Engineer: The target is the putative ribosomal N-acetyltransferase YdaF from Thermaceae: MTEVRLRPLAVSDLPRVLEWSQDEAFCLANGWPVGLPAEQLQDWFVRLLNNPPADLVRKGIVITTPEQPEGYLVGFVDLREVNLLEKRARLRIAIGDESHRGQGVGYAAGLQMLEHGFGELGLERITAEVPSSNSRMLALLEKLGFQREGVLRQHETRQGIKEDIHLFGMLREEFEAYSRTIRLEASSSQS

The starting design is a 63-residue minibinder: GMSLEEKFDKIIDESKTFDEALKRFLELYLEVLKSGDEKAKALFYSLFKKAEKIMEEKGWKLN

A model of the two together, with the target as the first chain:
């Protein structure tokens, strides 16, 4: 049975991260430098593990299958720019394995990170920023219950083309209401 | 040539530091990725997990 869970990243994840760094489309979509040599990627990743930024919470997205019961890294999810005084952060989800439907794995990872952010970290607001070309992420954020808050026109360049950045936000009370709704729906379908 | 298992053993035996071994494993993985062999990718990942334990036993820091 396939199960999605979050865990800290580790050095053992580096081959998977290297694999994704070879995918130009993935790098552009997630703001990674294109063509970063393996040694520089190694240095960056090891430094991140040893000395993470104080305002970053990052977890690996792992799925388990009968073939790989210890789990298989398929992406990562983080809360960036964590501000505990203002009680806000910015959510980012990156799924590197295209064979996994982005909304299924990303949805489970997003929910778990939102539970962590609004619950354990006591955040009151979580935001997200999505390029207009990333239709999967736009749909995912709406499914997670985020509200659209605006559009930054021609804010970024991707592959030589300017594109818009969509702004999303979610308040803790909105997530709590959403969570009750999905729990009630799950209980009804089991009965 | 050498099997993937033999290449792993060679890297572990020859490397003197965590950074050297890791760099060589990543270079090896790039070769595996170029091959397009999905079984080799799975084997690499399995061997890399075992190598992680060996490097920890040598006192090399892995996080």
């Amino acid at each position: 049975m396939t199960e999605v869970r979050l865990r800290p990243l580790a050095v053992s994840d580096l081959p998977r991260v290297l694999e994704w760094s070879q995918d130009e489309a993935f790098c552009l979509a997630n703001g990674w430098p294109v063509g970063l040599p393996a040694e520089q990627l190694q240095d960056w990743f090891v430094r991140l593990l040893n000395n993470p930024p104080a305002d970053l919470v990052r977890k690996g997205i792992v799925i388990t299958t009968p073939e790989q019961p210890e789990g298989y890294l398929v992406g990562f999810v983080d809360l960036r720019e964590v501000n505990l005084l203002e009680k806000r952060a910015r959510l980012r989800i990156a799924i590197g394995d295209e064979s996994h439907r982005g909304q299924g794995v990303g949805y489970a990872a997003g929910l778990q990170m939102l539970e962590h952010g609004f619950g354990e970290l006591g955040l009151e607001r979580i935001t997200a920023e999505v390029p207009s070309s990333n239709s999967r992420m736009l749909a995912l954020l709406e499914k997670l219950g985020f509200q659209r808050e605006g559009v930054l026109r021609q804010h970024e360049t991707r592959q030589g083309i300017k594109e818009d950045i969509h702004l999303f936000g979610m308040l803790r009370e909105e997530f709590e209401a959403y969570s009750r709704t999905i729990r009630l729906e799950a209980s009804s379908s089991q009965s | 040539g050498m099997s993937l298992e033999e290449k792993f053993d060679k890297i572990i035996d020859e490397s003197k530091t965590f950074d050297e071994a890791l760099k060589r494993f990543l270079e090896l993985y790039l070769e595996v990725l170029k091959s397009g062999d999905e079984k080799a990718k799975a084997l690499f990942y399995s061997l890399f997990k075992k190598a992680e334990k060996i490097m920890e036993e040598k006192g090399w820091k892995l996080n």

How does it sit?

Analyst: All structures and binding effects here are computed, not measured. The binder's second and third helices lie against a helical patch of the target. Binder Phe18, Leu22, Leu26, Leu30, Phe44 and Phe48 cover target Val11, Leu14, Pro15 and Leu18, while binder Lys23 and Lys41 form salt bridges with target Glu39 and Glu19, respectively.

Engineer: Does the replacement Leu33Val, in the binder's second helix, strengthen, weaken or preserve binding?

Analyst: Weakens, by this estimate. Leucine rests against target Glu19, while valine, probably too short, makes no steady contact. The start remains the working design.

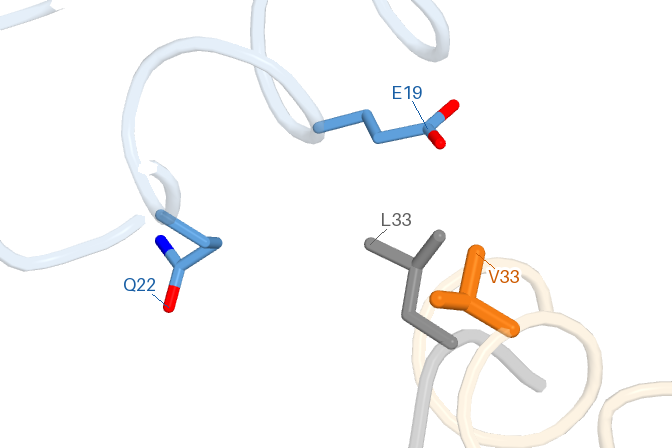
Leu33Val near target Glu19 and Gln22, with the old side chain gray, the new one orange and target residues blue. Only one of the repeated predictions is pictured each time, with dashes for its possible hydrogen bonds; the text follows the consensus of the predictions, so the two can differ.

Engineer: How does Glu52Ile, in the third helix, compare in affinity?

Analyst: It far outperforms the working design in the prediction, and takes its place. Glutamate lies against target Ser12, whereas isoleucine reaches Val11. A hydrocarbon side chain plausibly suits that nonpolar neighbor better than a charge.

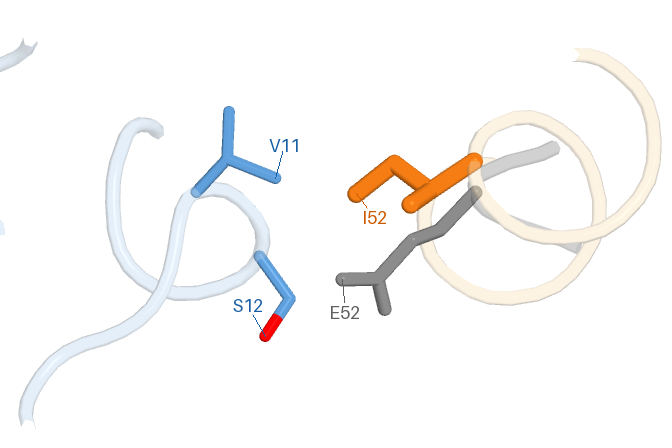
Glu52Ile beside target Val11 and Ser12.

Engineer: Does the Leu33Phe candidate outperform the working design?

Analyst: No, predicted binding is on par, so leucine stays. The ring keeps target Glu19 and adds Gln22. Together with valine's result, this suggests that reaching Glu19 matters but extra bulk adds little.

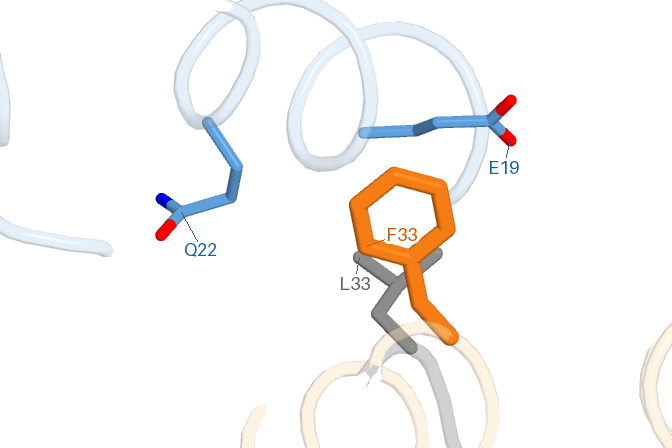
Leu33Phe beside target Glu19 and Gln22.

Engineer: Is Phe44Glu, in the third helix, likely to make the binder stickier?

Analyst: No, it is predicted to be far less sticky. Phenylalanine lies against target Pro15, and glutamate loses that contact. Aromatic faces pair well with proline rings, which a carboxylate cannot imitate.

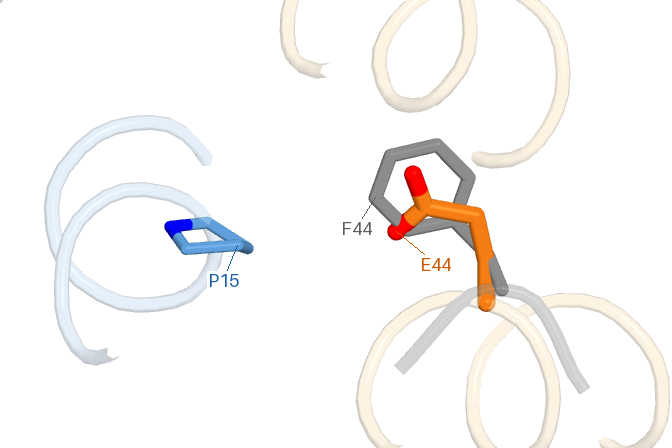
Phe44Glu near target Pro15.

Engineer: Is Phe44Leu worth synthesizing for tighter binding?

Analyst: No, it is predicted to bind worse. Leucine also loses target Pro15, so being nonpolar seems insufficient without the ring's size or shape. Phe44 stays.

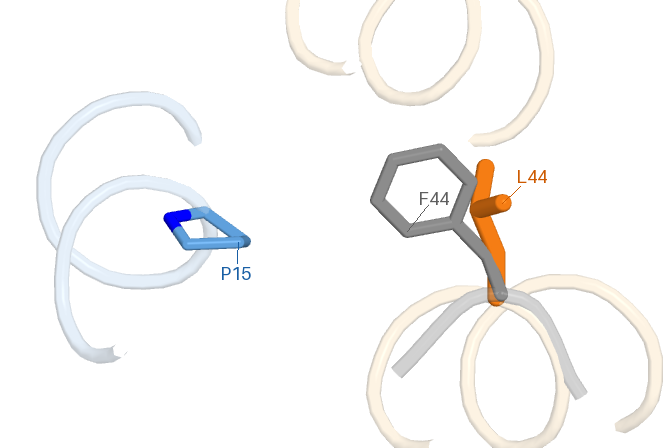
Phe44Leu near target Pro15.

Engineer: What is your estimate for Asp19Asn in the second helix together with Ile54Val in the third?

Analyst: Binding strengthens, by this estimate, and both enter the working design. Position 19 keeps its backbone hydrogen bond to target Gln42, and neither residue at 54 steadily touches the target. Binder Leu30 picks up target Gln22, but the contacts give no clear explanation, and neither replacement can be credited alone.

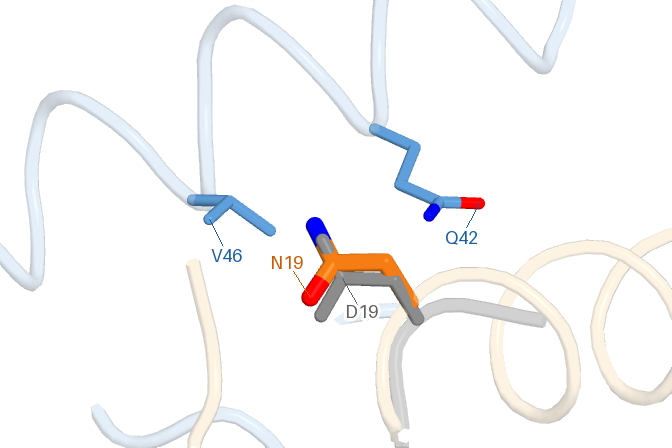
Asp19Asn near target Gln42 and Val46.

Engineer: How does Lys49Glu, in the third helix, compare?

Analyst: It closely matches the working design in predicted affinity, so lysine stays. Both side chains only graze target Ser12, probably too lightly for charge to matter.

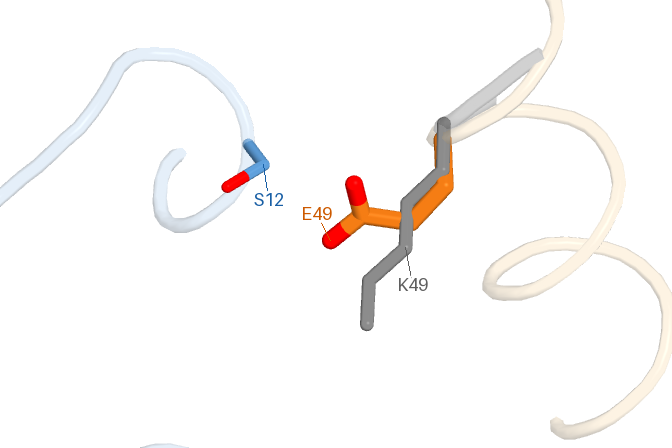
Lys49Glu near target Ser12.

Engineer: Is it correct that Phe44Asn improves on the working design?

Analyst: No, it is predicted to underperform badly. The small, polar asparagine loses target Pro15, and binder Ile52 loses its hold on target Ser12. Charged, aliphatic and neutral polar replacements all fall short, which points to the ring itself.

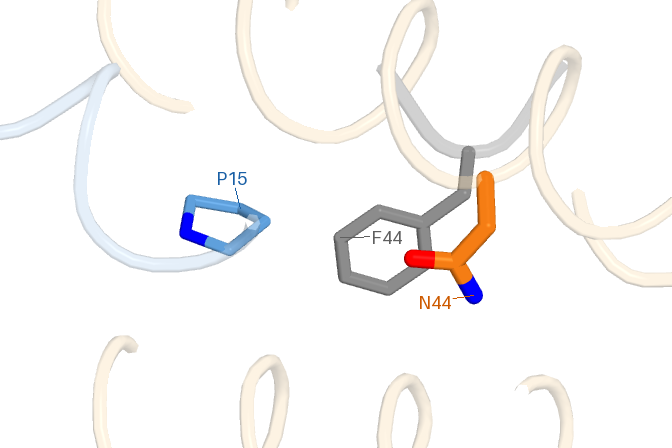
Phe44Asn near target Pro15.

Engineer: Would Leu26Arg, in the second helix, make it stickier?

Analyst: No, far less sticky in the model. Leucine nestles among target Leu14, Pro15, Leu18 and Gln42. Arginine leaves the first two, reaches Ala38 and Glu39, and hydrogen-bonds to Gln42. Meanwhile, binder Lys23 loses its salt bridge and binder Asn19 its backbone hydrogen bond. A long, charged side chain apparently fits this largely nonpolar hollow poorly.

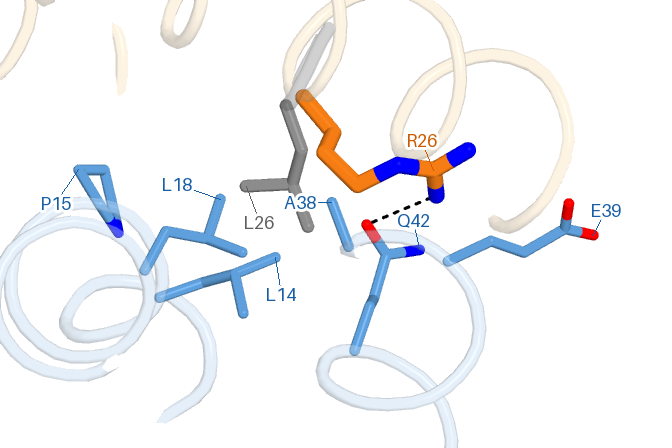
Leu26Arg among target Leu14, Pro15, Leu18, Ala38, Glu39 and Gln42.

Engineer: Is Phe48Ser, in the third helix, worth making?

Analyst: No, predicted binding is much worse. Phenylalanine covers target Ser12 and Pro15, which serine merely brushes. Binder Tyr45 gains a contact with target Tyr72, but that apparently cannot make up for the ring.

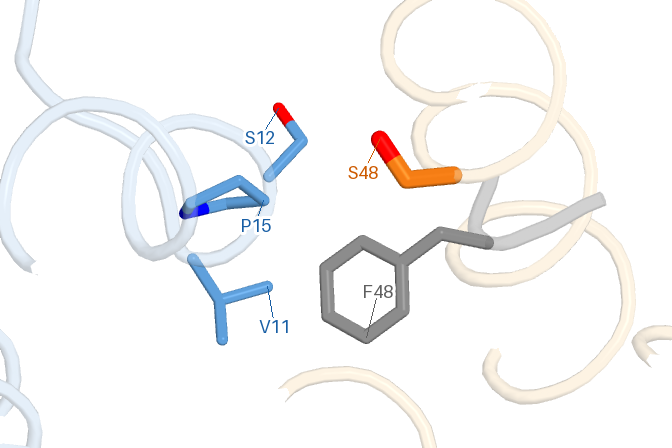
Phe48Ser near target Val11, Ser12 and Pro15.

Engineer: What do Leu22Tyr and Leu30Lys, both in the second helix, do together?

Analyst: They weaken binding greatly, by this estimate. Tyrosine retains leucine's contacts with target Val11, Leu14 and Gln42, and adds a hydrogen bond to the Val11 backbone. Lysine keeps target Leu18 but loses Gln22. Tyrosine's bulk or lysine's charge beside a nonpolar residue could be responsible. Both leucines stay.

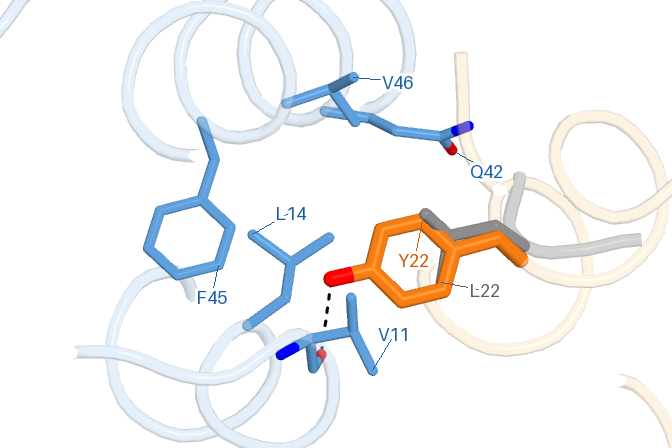
Leu22Tyr among target Val11, Leu14, Gln42, Phe45 and Val46.

Engineer: How does Leu62Gln, in the binder's terminal loop, compare?

Analyst: It falls far short in predicted affinity. Leucine touches target Val11 and Val46, and its backbone hydrogen-bonds to Asn50. Glutamine retains only Val11. A nonpolar side chain against those valines probably holds the loop in place.

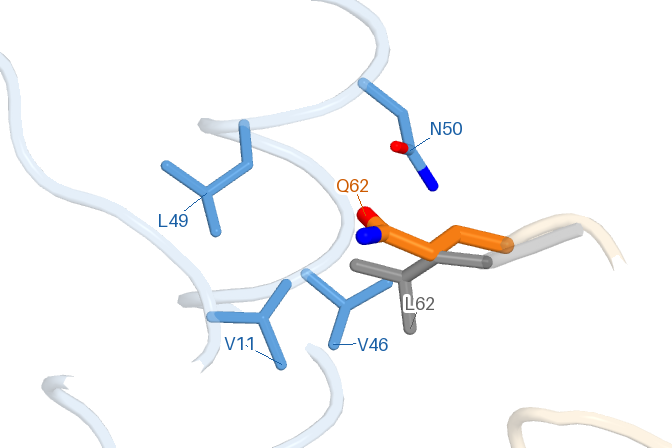
Leu62Gln near target Val11, Val46, Leu49 and Asn50.

Engineer: Does Lys23Phe with Leu26Tyr, both in the second helix, beat the working design?

Analyst: No, the pair is predicted to be far worse. Phenylalanine gives up the salt bridge to target Glu39 while lying against Ala38, Glu39 and Gln42. Tyrosine hydrogen-bonds to target Gln22 but abandons Leu14, Pro15 and Gln42. Binder Phe18, Leu22 and Leu30 also lose contacts. The blame cannot be divided, though the changes at 26 echo arginine's poor fit.

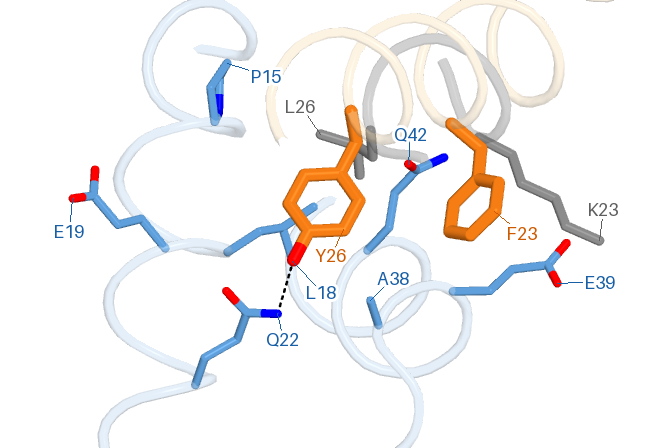
Lys23Phe and Leu26Tyr near target Pro15, Leu18, Gln22, Ala38, Glu39 and Gln42.

Engineer: Is Lys23His likely to make it stickier?

Analyst: Yes, it is predicted to be stickier, and it joins the working design. Histidine still rests on target Glu39 and keeps the backbone hydrogen bond to Gln42, but forms no salt bridge. That bridge appears dispensable, although the contacts do not explain the gain.

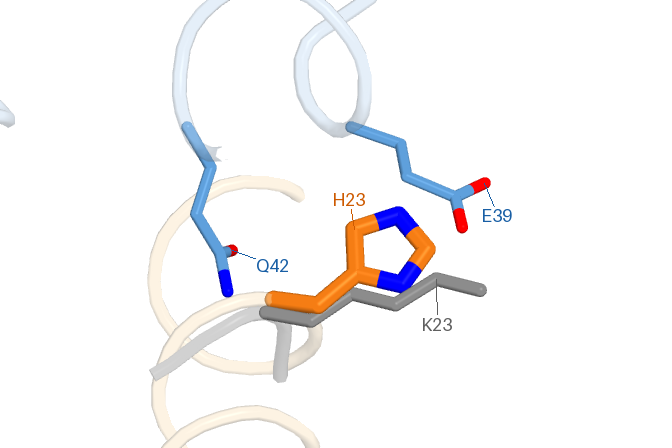
Lys23His beside target Glu39 and Gln42.

Engineer: With His23 in place, is Lys49Glu worth synthesizing?

Analyst: Probably not, as predicted binding looks unchanged. Lysine has no steady target contact here, and glutamate just skims Ser12. Binder Tyr45 gains a hydrogen bond to target Arg16 without evident benefit. Lysine stays.

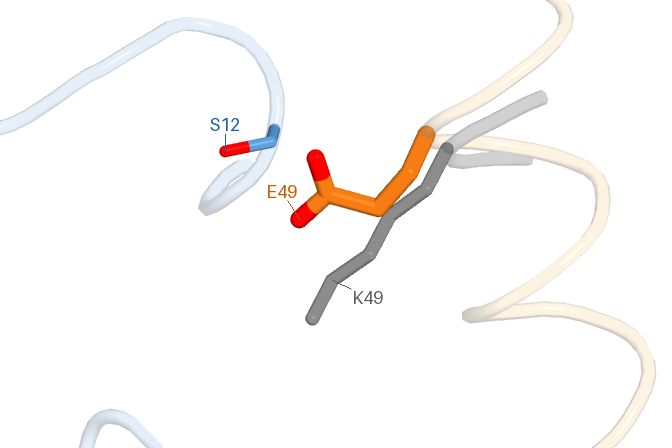
Lys49Glu near target Ser12.

Engineer: What does Asn63Gln, at the binder's C-terminus, do to binding?

Analyst: Preserves it, by this estimate. Either amide only brushes target Val46 and Asn50, so the extra length seems to offer nothing. Asparagine stays.

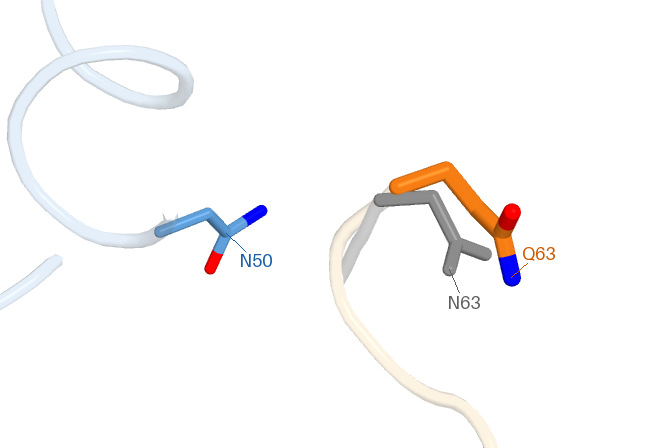
Asn63Gln near target Asn50.

Engineer: How does Phe18Val with Leu30Lys, both in the second helix, compare?

Analyst: It falls far short in the prediction. The smaller valine loses phenylalanine's contact with target Val11, and lysine again keeps Leu18 but loses Gln22. Binder Leu26 also slips off target Pro15, and binder Leu62 loses its hydrogen bond to target Asn50. Both candidates carrying Lys30 fare poorly, but neither isolates it.

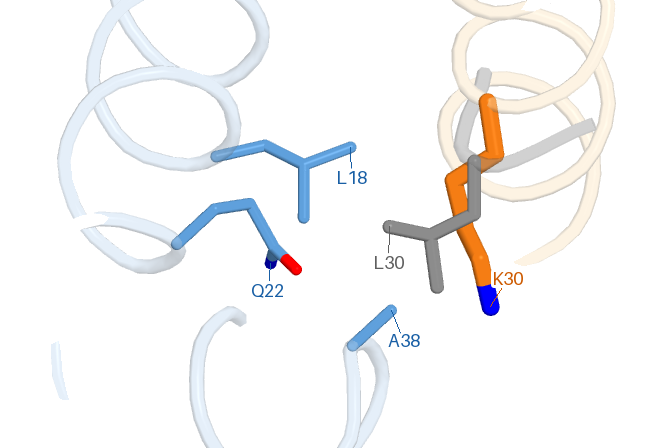
Leu30Lys near target Leu18, Gln22 and Ala38.

Engineer: Does Tyr45Asp, in the third helix, outperform the working design?

Analyst: No, it is predicted to do far worse. Tyrosine lies across target Pro15 and Arg16 and hydrogen-bonds to the Arg16 backbone. With aspartate, the binder's placement is too uncertain to describe contacts. Losing the ring and its hydroxyl is a plausible cause.

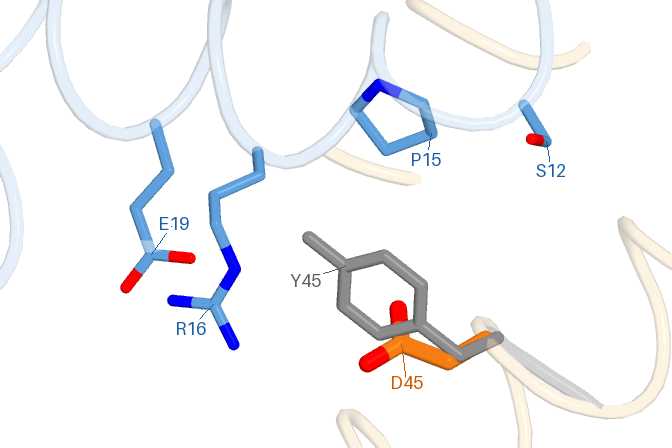
Tyr45Asp, laid onto the earlier design's pose, near target Ser12, Pro15, Arg16 and Glu19.

Engineer: Which design is best overall?

Analyst: The one carrying Asp19Asn, Lys23His, Glu52Ile and Ile54Val. It is predicted to bind far better than the start, with a confidently modelled interface. Its sequence is: GMSLEEKFDKIIDESKTFNEALHRFLELYLEVLKSGDEKAKALFYSLFKKAIKVMEEKGWKLN

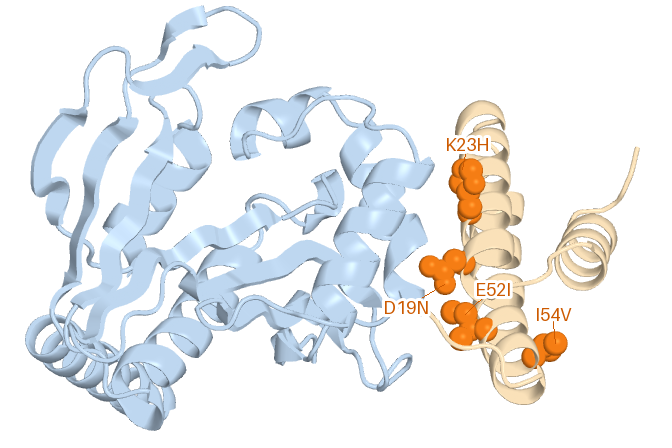
The final complex, with the target pale blue, the binder pale orange and side chains that differ from the start as orange spheres.

Engineer: What does this target want from a binder?

Analyst: The predictions favor close nonpolar cover. Around target Pro15, that means aromatic rings at binder positions 44, 45 and 48, with leucine at 26 also meeting target Leu14 and Leu18. At target Val11, they favor binder Ile52 and Leu62. Binder Phe18, Leu22 and Leu30 look worth keeping, though they are changed only in pairs.

Toward the edge, binder position 33 needs enough length to reach target Glu19, which binder Tyr29 and Lys41 also engage. Histidine is preferred to lysine at 23, while 49 and 63 tolerate the replacements tried.

The predictions argue against shrinking the rings, putting charged or polar side chains at 26 or 62, and trading snug nonpolar contact for an extra hydrogen bond.